The target is a DUF3887 domain-containing protein from the FCB group, possibly just one domain of it.

Target sequence: MKQTIFLLSLFLLSIAGFSQTDCDSIPEKFFQIFEQKGSDAAIDYIYSTNKFIQANIQASLKVKTELKKIALLVGQYHGHELINKKNISKSYVQLYYLAKFDRQPLKFIFVLYKPDKIWQLQKLKFDDKVAIGFKEE

Starting minibinder: QEREREEREAAEALARAALRLLRDNGFSIELDFSENTVKEGTAQGEKVFDALFDRFQRHRAELRRRAQ

The two are predicted to dock like this:
Amino acid sequence: MKQTIFLLSLFLLSIAGFSQTDCDSIPEKFFQIFEQKGSDAAIDYIYSTNKFIQANIQASLKVKTELKKIALLVGQYHGHELINKKNISKSYVQLYYLAKFDRQPLKFIFVLYKPDKIWQLQKLKFDDKVAIGFKEE
Amino acid sequence: QEREREEREAAEALARAALRLLRDNGFSIELDFSENTVKEGTAQGEKVFDALFDRFQRHRAELRRRAQ
């Protein structure tokens, strides 16, 4: 009786945690895939989160090529940290990440929009200007 | 041993040079889903960067081969 109720409560908490995935779920999964499968797969994941943008193969190839080149130059990936969050509204958020590599960090910016119940990516930007990006609009 | 060190030092020097070129030319990649576009901040030095990157890749490939 007690163990059954406890296990059901743990199951419900897991469902609530999954259904309460917030705006950072897209960036967190991006970095997870980047680490486990590489930068190309991480960009494929980004495009898979929004069905309306899948038609621009040229843009996706360009982003993959540029990210792969700089990722090879900076070295091995060692994780990421959220360094700033700008809430434009409850439905429009900019998340700034520092990605750690052997030779230097990179900055990743995710602009996220929630038109209804699901967050979707609006913009992805990456550069090497970690300290400068805190005051962007 | 010594050749492997020379390959590592060459790869490191090329990586630093390529990264410095990107920094000096304002490297940035922006994917904008609302406009379905990609914008770059690094237009100048692309040929020089490609040459540095190709040389870096050759040393990296050699290091991977020697590690087997």

All structures and effects described here are computed predictions, not measurements, and may not reflect real binding.

## Trial 1: Positions 27 and 33

Mutating the binder's phenylalanine 27 to methionine and phenylalanine 33 to leucine sends predicted binding sharply downward. Both sit in loops. Phe27 rests against the target's Ile70, Phe126 and Asp127, and its backbone hydrogen-bonds to Lys129, whereas Met27 holds no lasting contact. Leu33 keeps a backbone hydrogen bond to the target's Gln122 but loses Ile46 and Tyr47. Either lost ring could be responsible, and the starting design remains the running best.

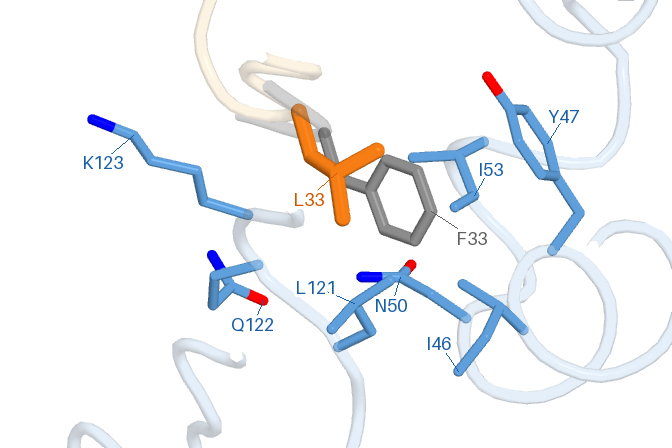
Phenylalanine 33 to leucine near the target's Ile46, Tyr47, Ile53 and Leu121, with the old side chain gray, the new one orange and target residues blue. Here and below, any dashes link polar atoms that lie close in one sampled model; the discussion ignores those that don't recur across predictions.

## Trial 2: Positions 33 and 62

If the binder's phenylalanine 33 is changed to leucine and glutamate 62 to arginine, binding is likely to be better. This time Leu33 keeps the target's Ile46, Tyr47, Leu121 and Gln122, giving up Ile53, so a smaller hydrophobic side chain seems able to serve this patch. Position 62, on the binder's second helix, makes no stable target contact before or after. The contacts do not clearly explain the gain, but they shift suspicion for the first trial toward Met27. Both mutations enter the running best.

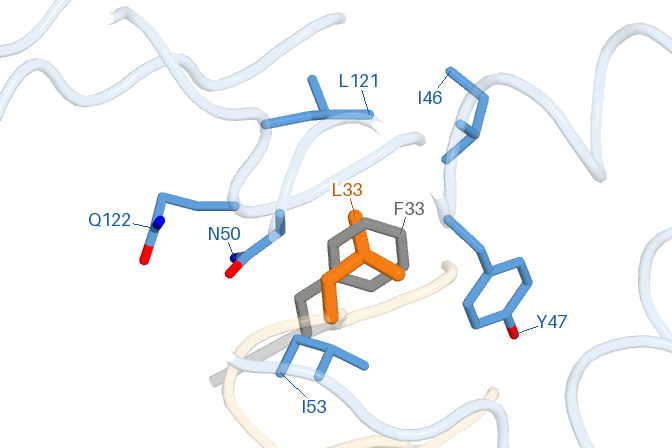
Phenylalanine 33 to leucine, with the target's Ile46, Tyr47 and Leu121.

## Trial 3: Positions 28, 34 and 56

The variant with serine 28 to aspartate, serine 34 to asparagine and phenylalanine 56 to tryptophan is predicted to perform far worse than the running best. The binder's loop serines only graze the target, Ser28 near its Asp127 and Ser34 near its Ile53, while the binder's Phe56 lies against the target's Leu72 and Leu73. No reliable complex emerges, so repulsion between aspartates or crowding by tryptophan can only be guessed at.

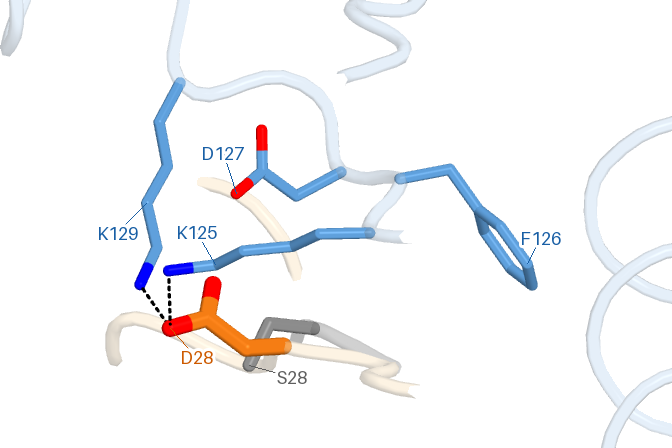
Serine 28 to aspartate, with the target's Lys125, Phe126 and Asp127.

## Trial 4: Positions 27 and 29

With phenylalanine 27 to methionine and isoleucine 29 to valine, modelled binding falls steeply. The binder's Met27 merely brushes the target's Asp127, losing the ring's contacts with Ile70 and Phe126. Val29, on the binder's first strand, retains the target's Glu66 and Phe126 and the backbone hydrogen bond to the latter. The visible damage is at 27, though the shorter valine may also contribute.

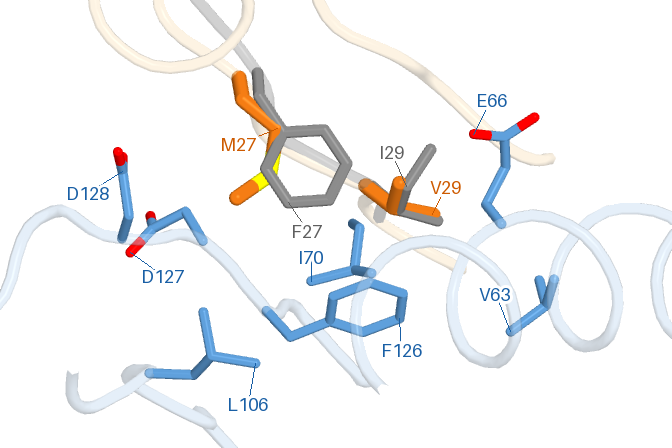
Isoleucine 29 to valine and phenylalanine 27 to methionine, with the target's Glu66, Ile70 and Phe126.

## Trial 5: Positions 18 and 29

If alanine 18 becomes phenylalanine and isoleucine 29 becomes threonine, binding is likely to be much poorer. Ala18, on the binder's first helix, touches the target's Leu73, but the larger ring does not, perhaps for lack of room. The binder's Thr29 keeps isoleucine's partners while bringing a polar hydroxyl to a site beside the target's Phe126, which may suit it poorly.

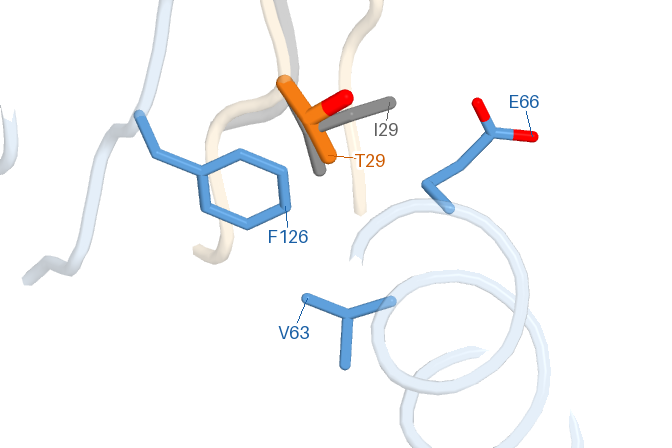
Isoleucine 29 to threonine, with the target's Val63, Glu66 and Phe126.

## Trial 6: Positions 12 and 27

The variant carrying glutamate 12 to aspartate and phenylalanine 27 to methionine is expected to fall far short of the running best. The binder's shorter Asp12 preserves a salt bridge to the target's Arg103 but no longer nestles against it. The binder's Met27 reaches the target's Ile70 and Asp128, yet misses Phe126 and the hydrogen bond to Lys129. A flexible chain may be a poor substitute for a rigid ring in this loop.

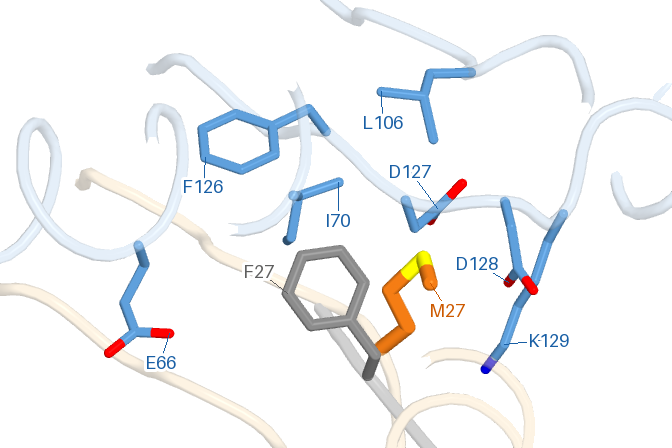
Phenylalanine 27 to methionine, with the target's Ile70, Phe126 and Asp128.

## Trial 7: Positions 33, 34 and 36

For leucine 33 to isoleucine, serine 34 to proline and asparagine 36 to tyrosine, the predicted direction is strongly downward. In the running best, the binder's Leu33 fits against the target's Ile46 and Tyr47, and the binder's Asn36 hydrogen-bonds to the backbone of the target's Gln54 and Asn56. The variant cannot be placed with confidence. Proline could distort the loop leading into the second strand, and tyrosine is unlikely to reproduce a small amide's bonds.

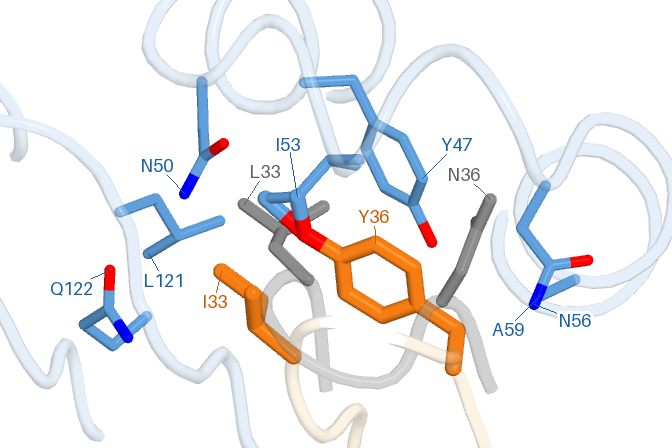
Leucine 33 to isoleucine and asparagine 36 to tyrosine, with the target's Tyr47, Ile53 and Asn56.

## Trial 8: Positions 19 and 40

Should leucine 19 change to valine and glutamate 40 to arginine, far weaker binding is expected. The binder's Leu19 spans the target's Leu73, Val74, Arg103 and Gln104, and the binder's Glu40 forms a salt bridge with the target's Lys62. There is no trustworthy pose to inspect, but valine has less reach and suits helices less well, and arginine would face a like charge.

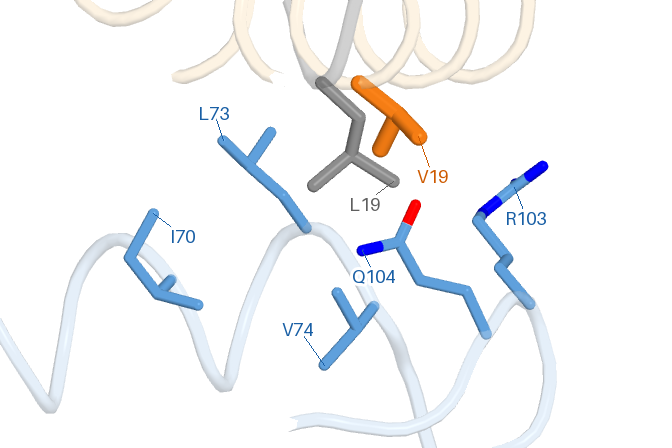
Leucine 19 to valine, with the target's Leu73, Val74, Arg103 and Gln104.

## Trial 9: Positions 23, 40 and 56

The variant with arginine 23 to glutamine, glutamate 40 to arginine and phenylalanine 56 to isoleucine ranks far below the running best in predicted binding. It removes the charges that bridge the binder's Arg23 to the target's Asp128 and the binder's Glu40 to the target's Lys62, along with a ring covering the target's Leu72 and Leu73. The binding arrangement becomes uncertain, so the blame cannot be divided.

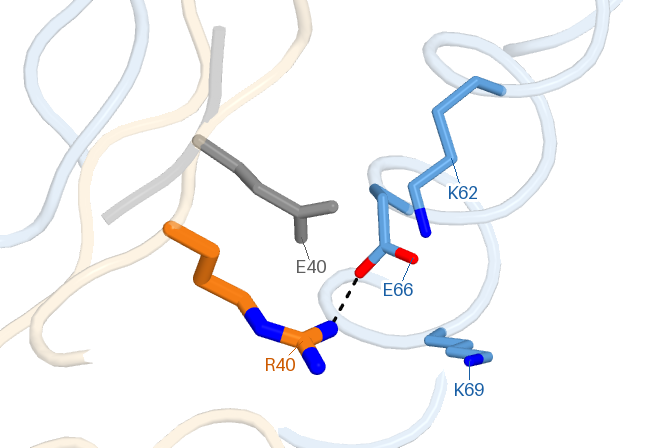
Glutamate 40 to arginine, with the target's Lys62, Glu66 and Lys69.

## Trial 10: Positions 50 and 53

Changing aspartate 50 to arginine and phenylalanine 53 to leucine lowers predicted binding. Both lie on the binder's second helix. Asp50 pairs with the target's Lys69, while Arg50 finds no stable partner. Leu53 still touches the target's Lys69 and Leu73 but loses Leu72. The lost salt bridge and reduced hydrophobic coverage are both plausible costs.

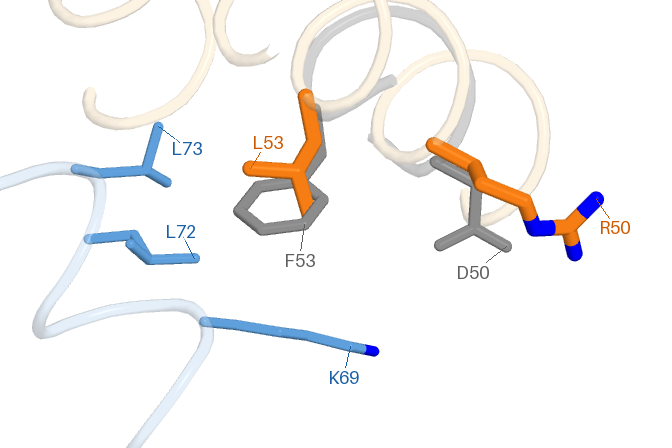
Phenylalanine 53 to leucine and aspartate 50 to arginine, with the target's Lys69, Leu72 and Leu73.

## Trial 11: Positions 53 and 57

If phenylalanine 53 is changed to glutamine and glutamine 57 to tryptophan, binding is likely to be much poorer. The binder's Phe53 covers the target's Lys69, Leu72 and Leu73, whereas the binder's Gln57 only skims that Leu72. No dependable complex is predicted. A polar amide probably suits these leucines badly, and a tryptophan a helical turn away does not appear to compensate.

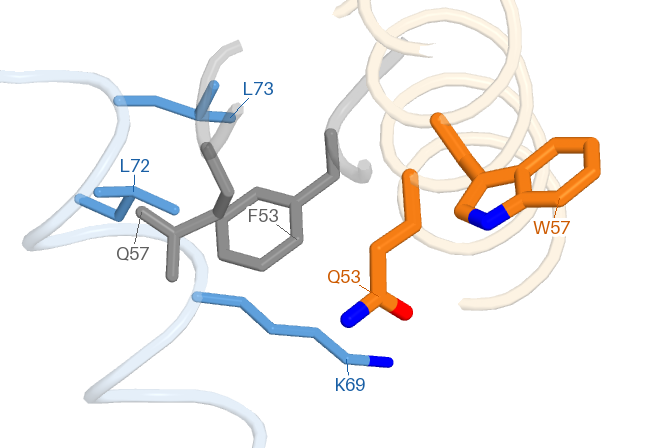
Phenylalanine 53 to glutamine and glutamine 57 to tryptophan, with the target's Lys69, Leu72 and Leu73.

## Trial 12: Positions 12, 27 and 40

The variant combining glutamate 12 to aspartate, phenylalanine 27 to methionine and glutamate 40 to leucine is computed to do far worse than the running best. The binder's Asp12 again keeps only its salt bridge to the target's Arg103, and Met27 just grazes the target's Asp127 and Asp128. The binder's Leu40 touches the target's Lys62 and Glu66, ending a likely repulsion from Glu66 but forfeiting its salt bridge to Lys62. The binder's Glu46 picks up that lysine without rescuing the design.

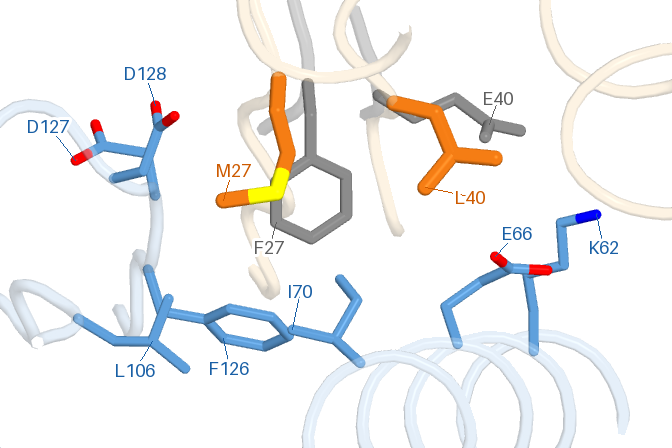
Phenylalanine 27 to methionine and glutamate 40 to leucine, with the target's Lys62, Glu66, Ile70 and Asp127.

## Trial 13: Positions 22, 26 and 46

With leucine 22 to methionine, glycine 26 to aspartate and glutamate 46 to lysine, predicted binding moves upward. The binder's Met22 keeps the target's Ile70 and extends to Asp127 and Asp128. In the binder's loop, Asp26 turns a glancing contact with the target's Lys129 into a salt bridge. The binder's Lys46, where glutamate had no lasting partner, pairs with the target's Glu66, although it also approaches Lys62 and Lys69.

These additions seem to outweigh the nearby like charges and the contacts that the binder's Phe27 loses with the target's Phe126 and Asp127. No mutation can be credited alone, and all three join the running best.

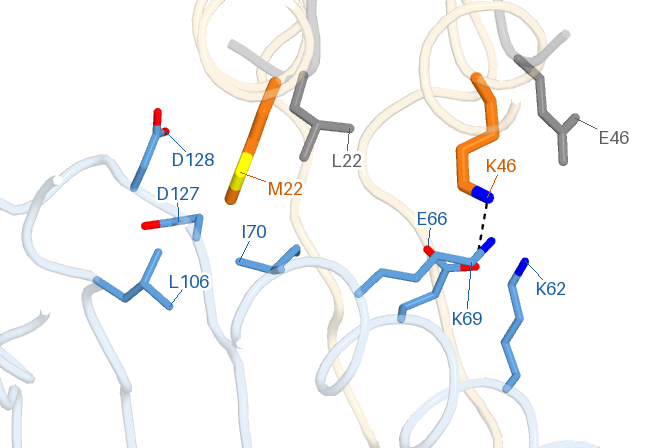
Leucine 22 to methionine and glutamate 46 to lysine, with the target's Glu66, Ile70, Asp127 and Asp128.

## Trial 14: Positions 29, 36 and 37

If isoleucine 29 becomes valine, asparagine 36 glutamine and threonine 37 valine, binding is expected to be far weaker. The binder's Val29 keeps its partners and adds the target's Val63. On the binder's second strand, Gln36 loses asparagine's contacts with the target's Ile53, Gln54 and Asn56, and Val37 loses a faint touch on the target's Ala59. The longer amide may fit this spot less well.

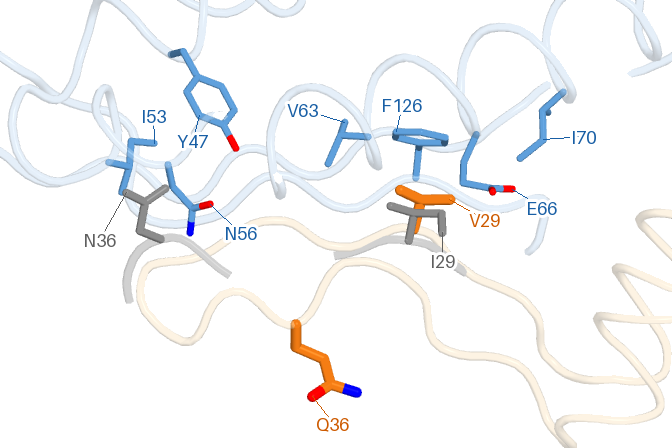
Isoleucine 29 to valine and asparagine 36 to glutamine, with the target's Ile53, Asn56, Val63 and Phe126.

## Trial 15: Positions 29 and 37

The variant with only isoleucine 29 to valine and threonine 37 to valine is predicted to trail the running best by a wide margin, so a large loss does not require Gln36. The binder's Val29 retains the target's Glu66 and Phe126, and Val37 stays peripheral. The binder's Val38 trades the target's Val63 for Lys62, hinting at a shifted strand, but the contacts explain little of the drop.

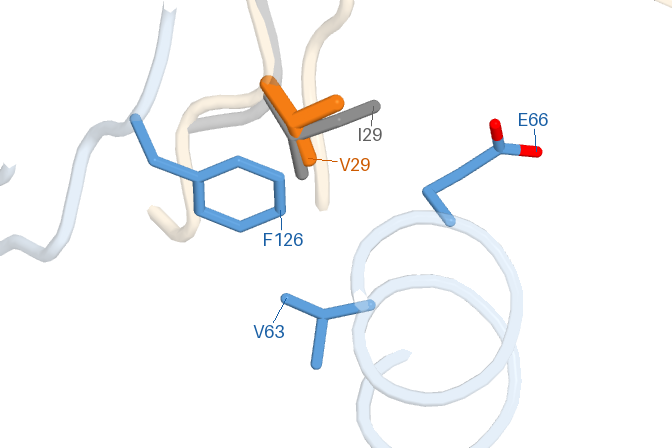
Isoleucine 29 to valine, with the target's Val63, Glu66 and Phe126.

## Trial 16: Positions 31, 33 and 49

Mutating leucine 31 to aspartate, leucine 33 to arginine and phenylalanine 49 to valine drives modelled binding far down. The binder's Asp31 hydrogen-bonds to the target's Tyr47 but gives up leucine's hydrophobic fit with Tyr47 and Val63. Its Arg33 leaves the target's Ile46, Tyr47 and Leu121 for Ile53 and Gln122, and its Val49 no longer reaches the target's Leu73. Backbone bonds to the target's Leu124 and Gln122 survive, suggesting that strand pairing cannot make up for lost hydrophobic contact.

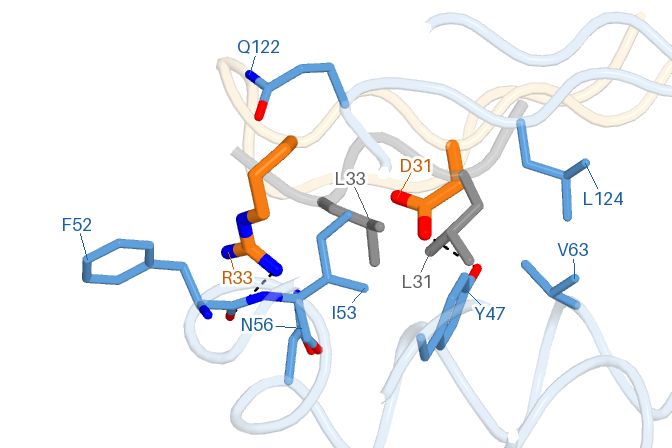
Leucine 33 to arginine and leucine 31 to aspartate, with the target's Tyr47, Ile53 and Val63.

## Trial 17: Positions 29, 40 and 56

If isoleucine 29 is changed to threonine, glutamate 40 to lysine and phenylalanine 56 to tyrosine, binding is likely to be much poorer. The binder's Thr29 again keeps its contacts, while its Lys40 disengages from the target's Lys62, as like charges tend to. The binder's Tyr56 stays on the target's Leu73 but swaps a snug fit against Leu72 for a hydrogen bond to its backbone. Any of these may contribute.

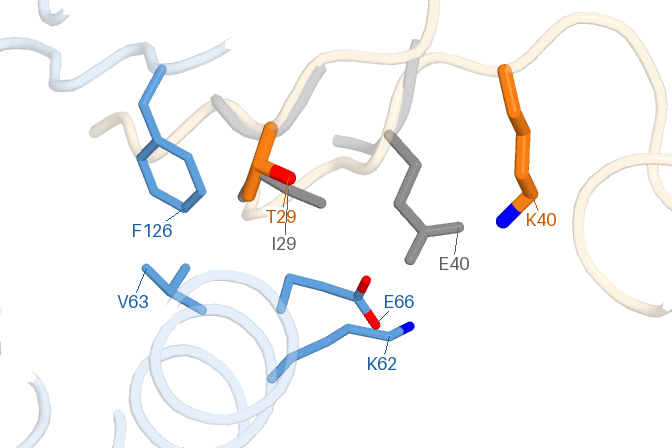
Isoleucine 29 to threonine and glutamate 40 to lysine, with the target's Lys62, Glu66 and Phe126.

## Trial 18: Positions 21 and 36

The variant with leucine 21 to valine and asparagine 36 to glutamine is predicted to bind less well than the running best. Neither residue at binder position 21 holds a target contact, so any effect there is probably indirect, through the first helix. This time the binder's Gln36 stays with the target's Ile53 and Asn56, but again lacks the hydrogen bond to Gln54, which may depend on asparagine's shorter length.

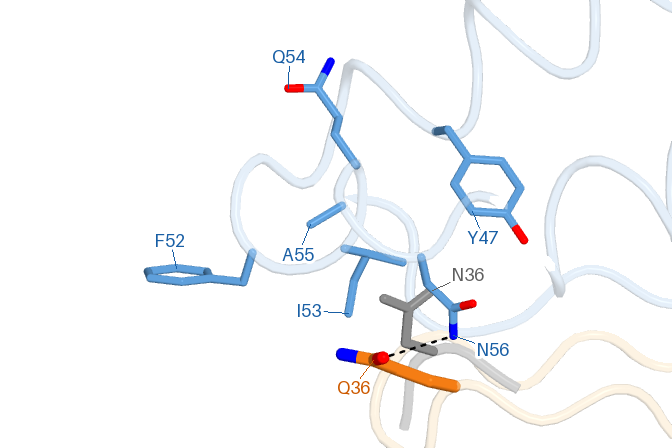
Asparagine 36 to glutamine, with the target's Ile53, Gln54 and Asn56.

## The overall best

The design from trial 13 is the overall best, with a confidently modelled interface and far better predicted binding than the start. It carries leucine 22 to methionine, glycine 26 to aspartate, phenylalanine 33 to leucine, glutamate 46 to lysine and glutamate 62 to arginine.

Final sequence: QEREREEREAAEALARAALRLMRDNDFSIELDLSENTVKEGTAQGKKVFDALFDRFQRHRARLRRRAQ

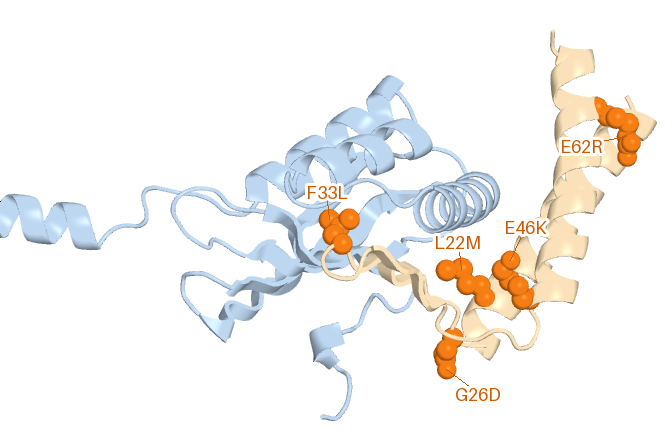
The final complex, with the target pale blue, the binder pale orange and side chains that differ from the start as orange spheres.

## What this target wants

Mutations were always tried in groups, so preferences at single positions are inferences.

The predictions favor a binder whose Ile29, Leu31 and Leu33 pair by backbone hydrogen bonds with the target's Phe126, Leu124 and Gln122, while their side chains cover Phe126, Tyr47, Val63 and Leu121. The binder's Val38 adds hydrophobic contact, and its short Asn36 bonds to the target's Gln54 and Asn56. The target's helical patch of Ile70, Leu72, Leu73 and Val74 is best served by the binder's small Ala18, longer Leu19 and Met22, and phenylalanines at 49, 53 and 56.

Around these patches, the predictions favor complementary charges: acidic binder residues at 12, 26, 40 and 50 facing the target's Arg103, Lys129, Lys62 and Lys69, acids at 30 and 32 facing its Lys123, and a lysine at 46 facing its Glu66.

In the binder, they argue against charges at 31 and 33, positive residues at 40 and 50, bulk at 18, longer side chains at 36, and smaller or more polar ones at 29 and 53. Methionine at 27 also appears only in poorer designs, although Phe27 is not among the final interface's main contacts.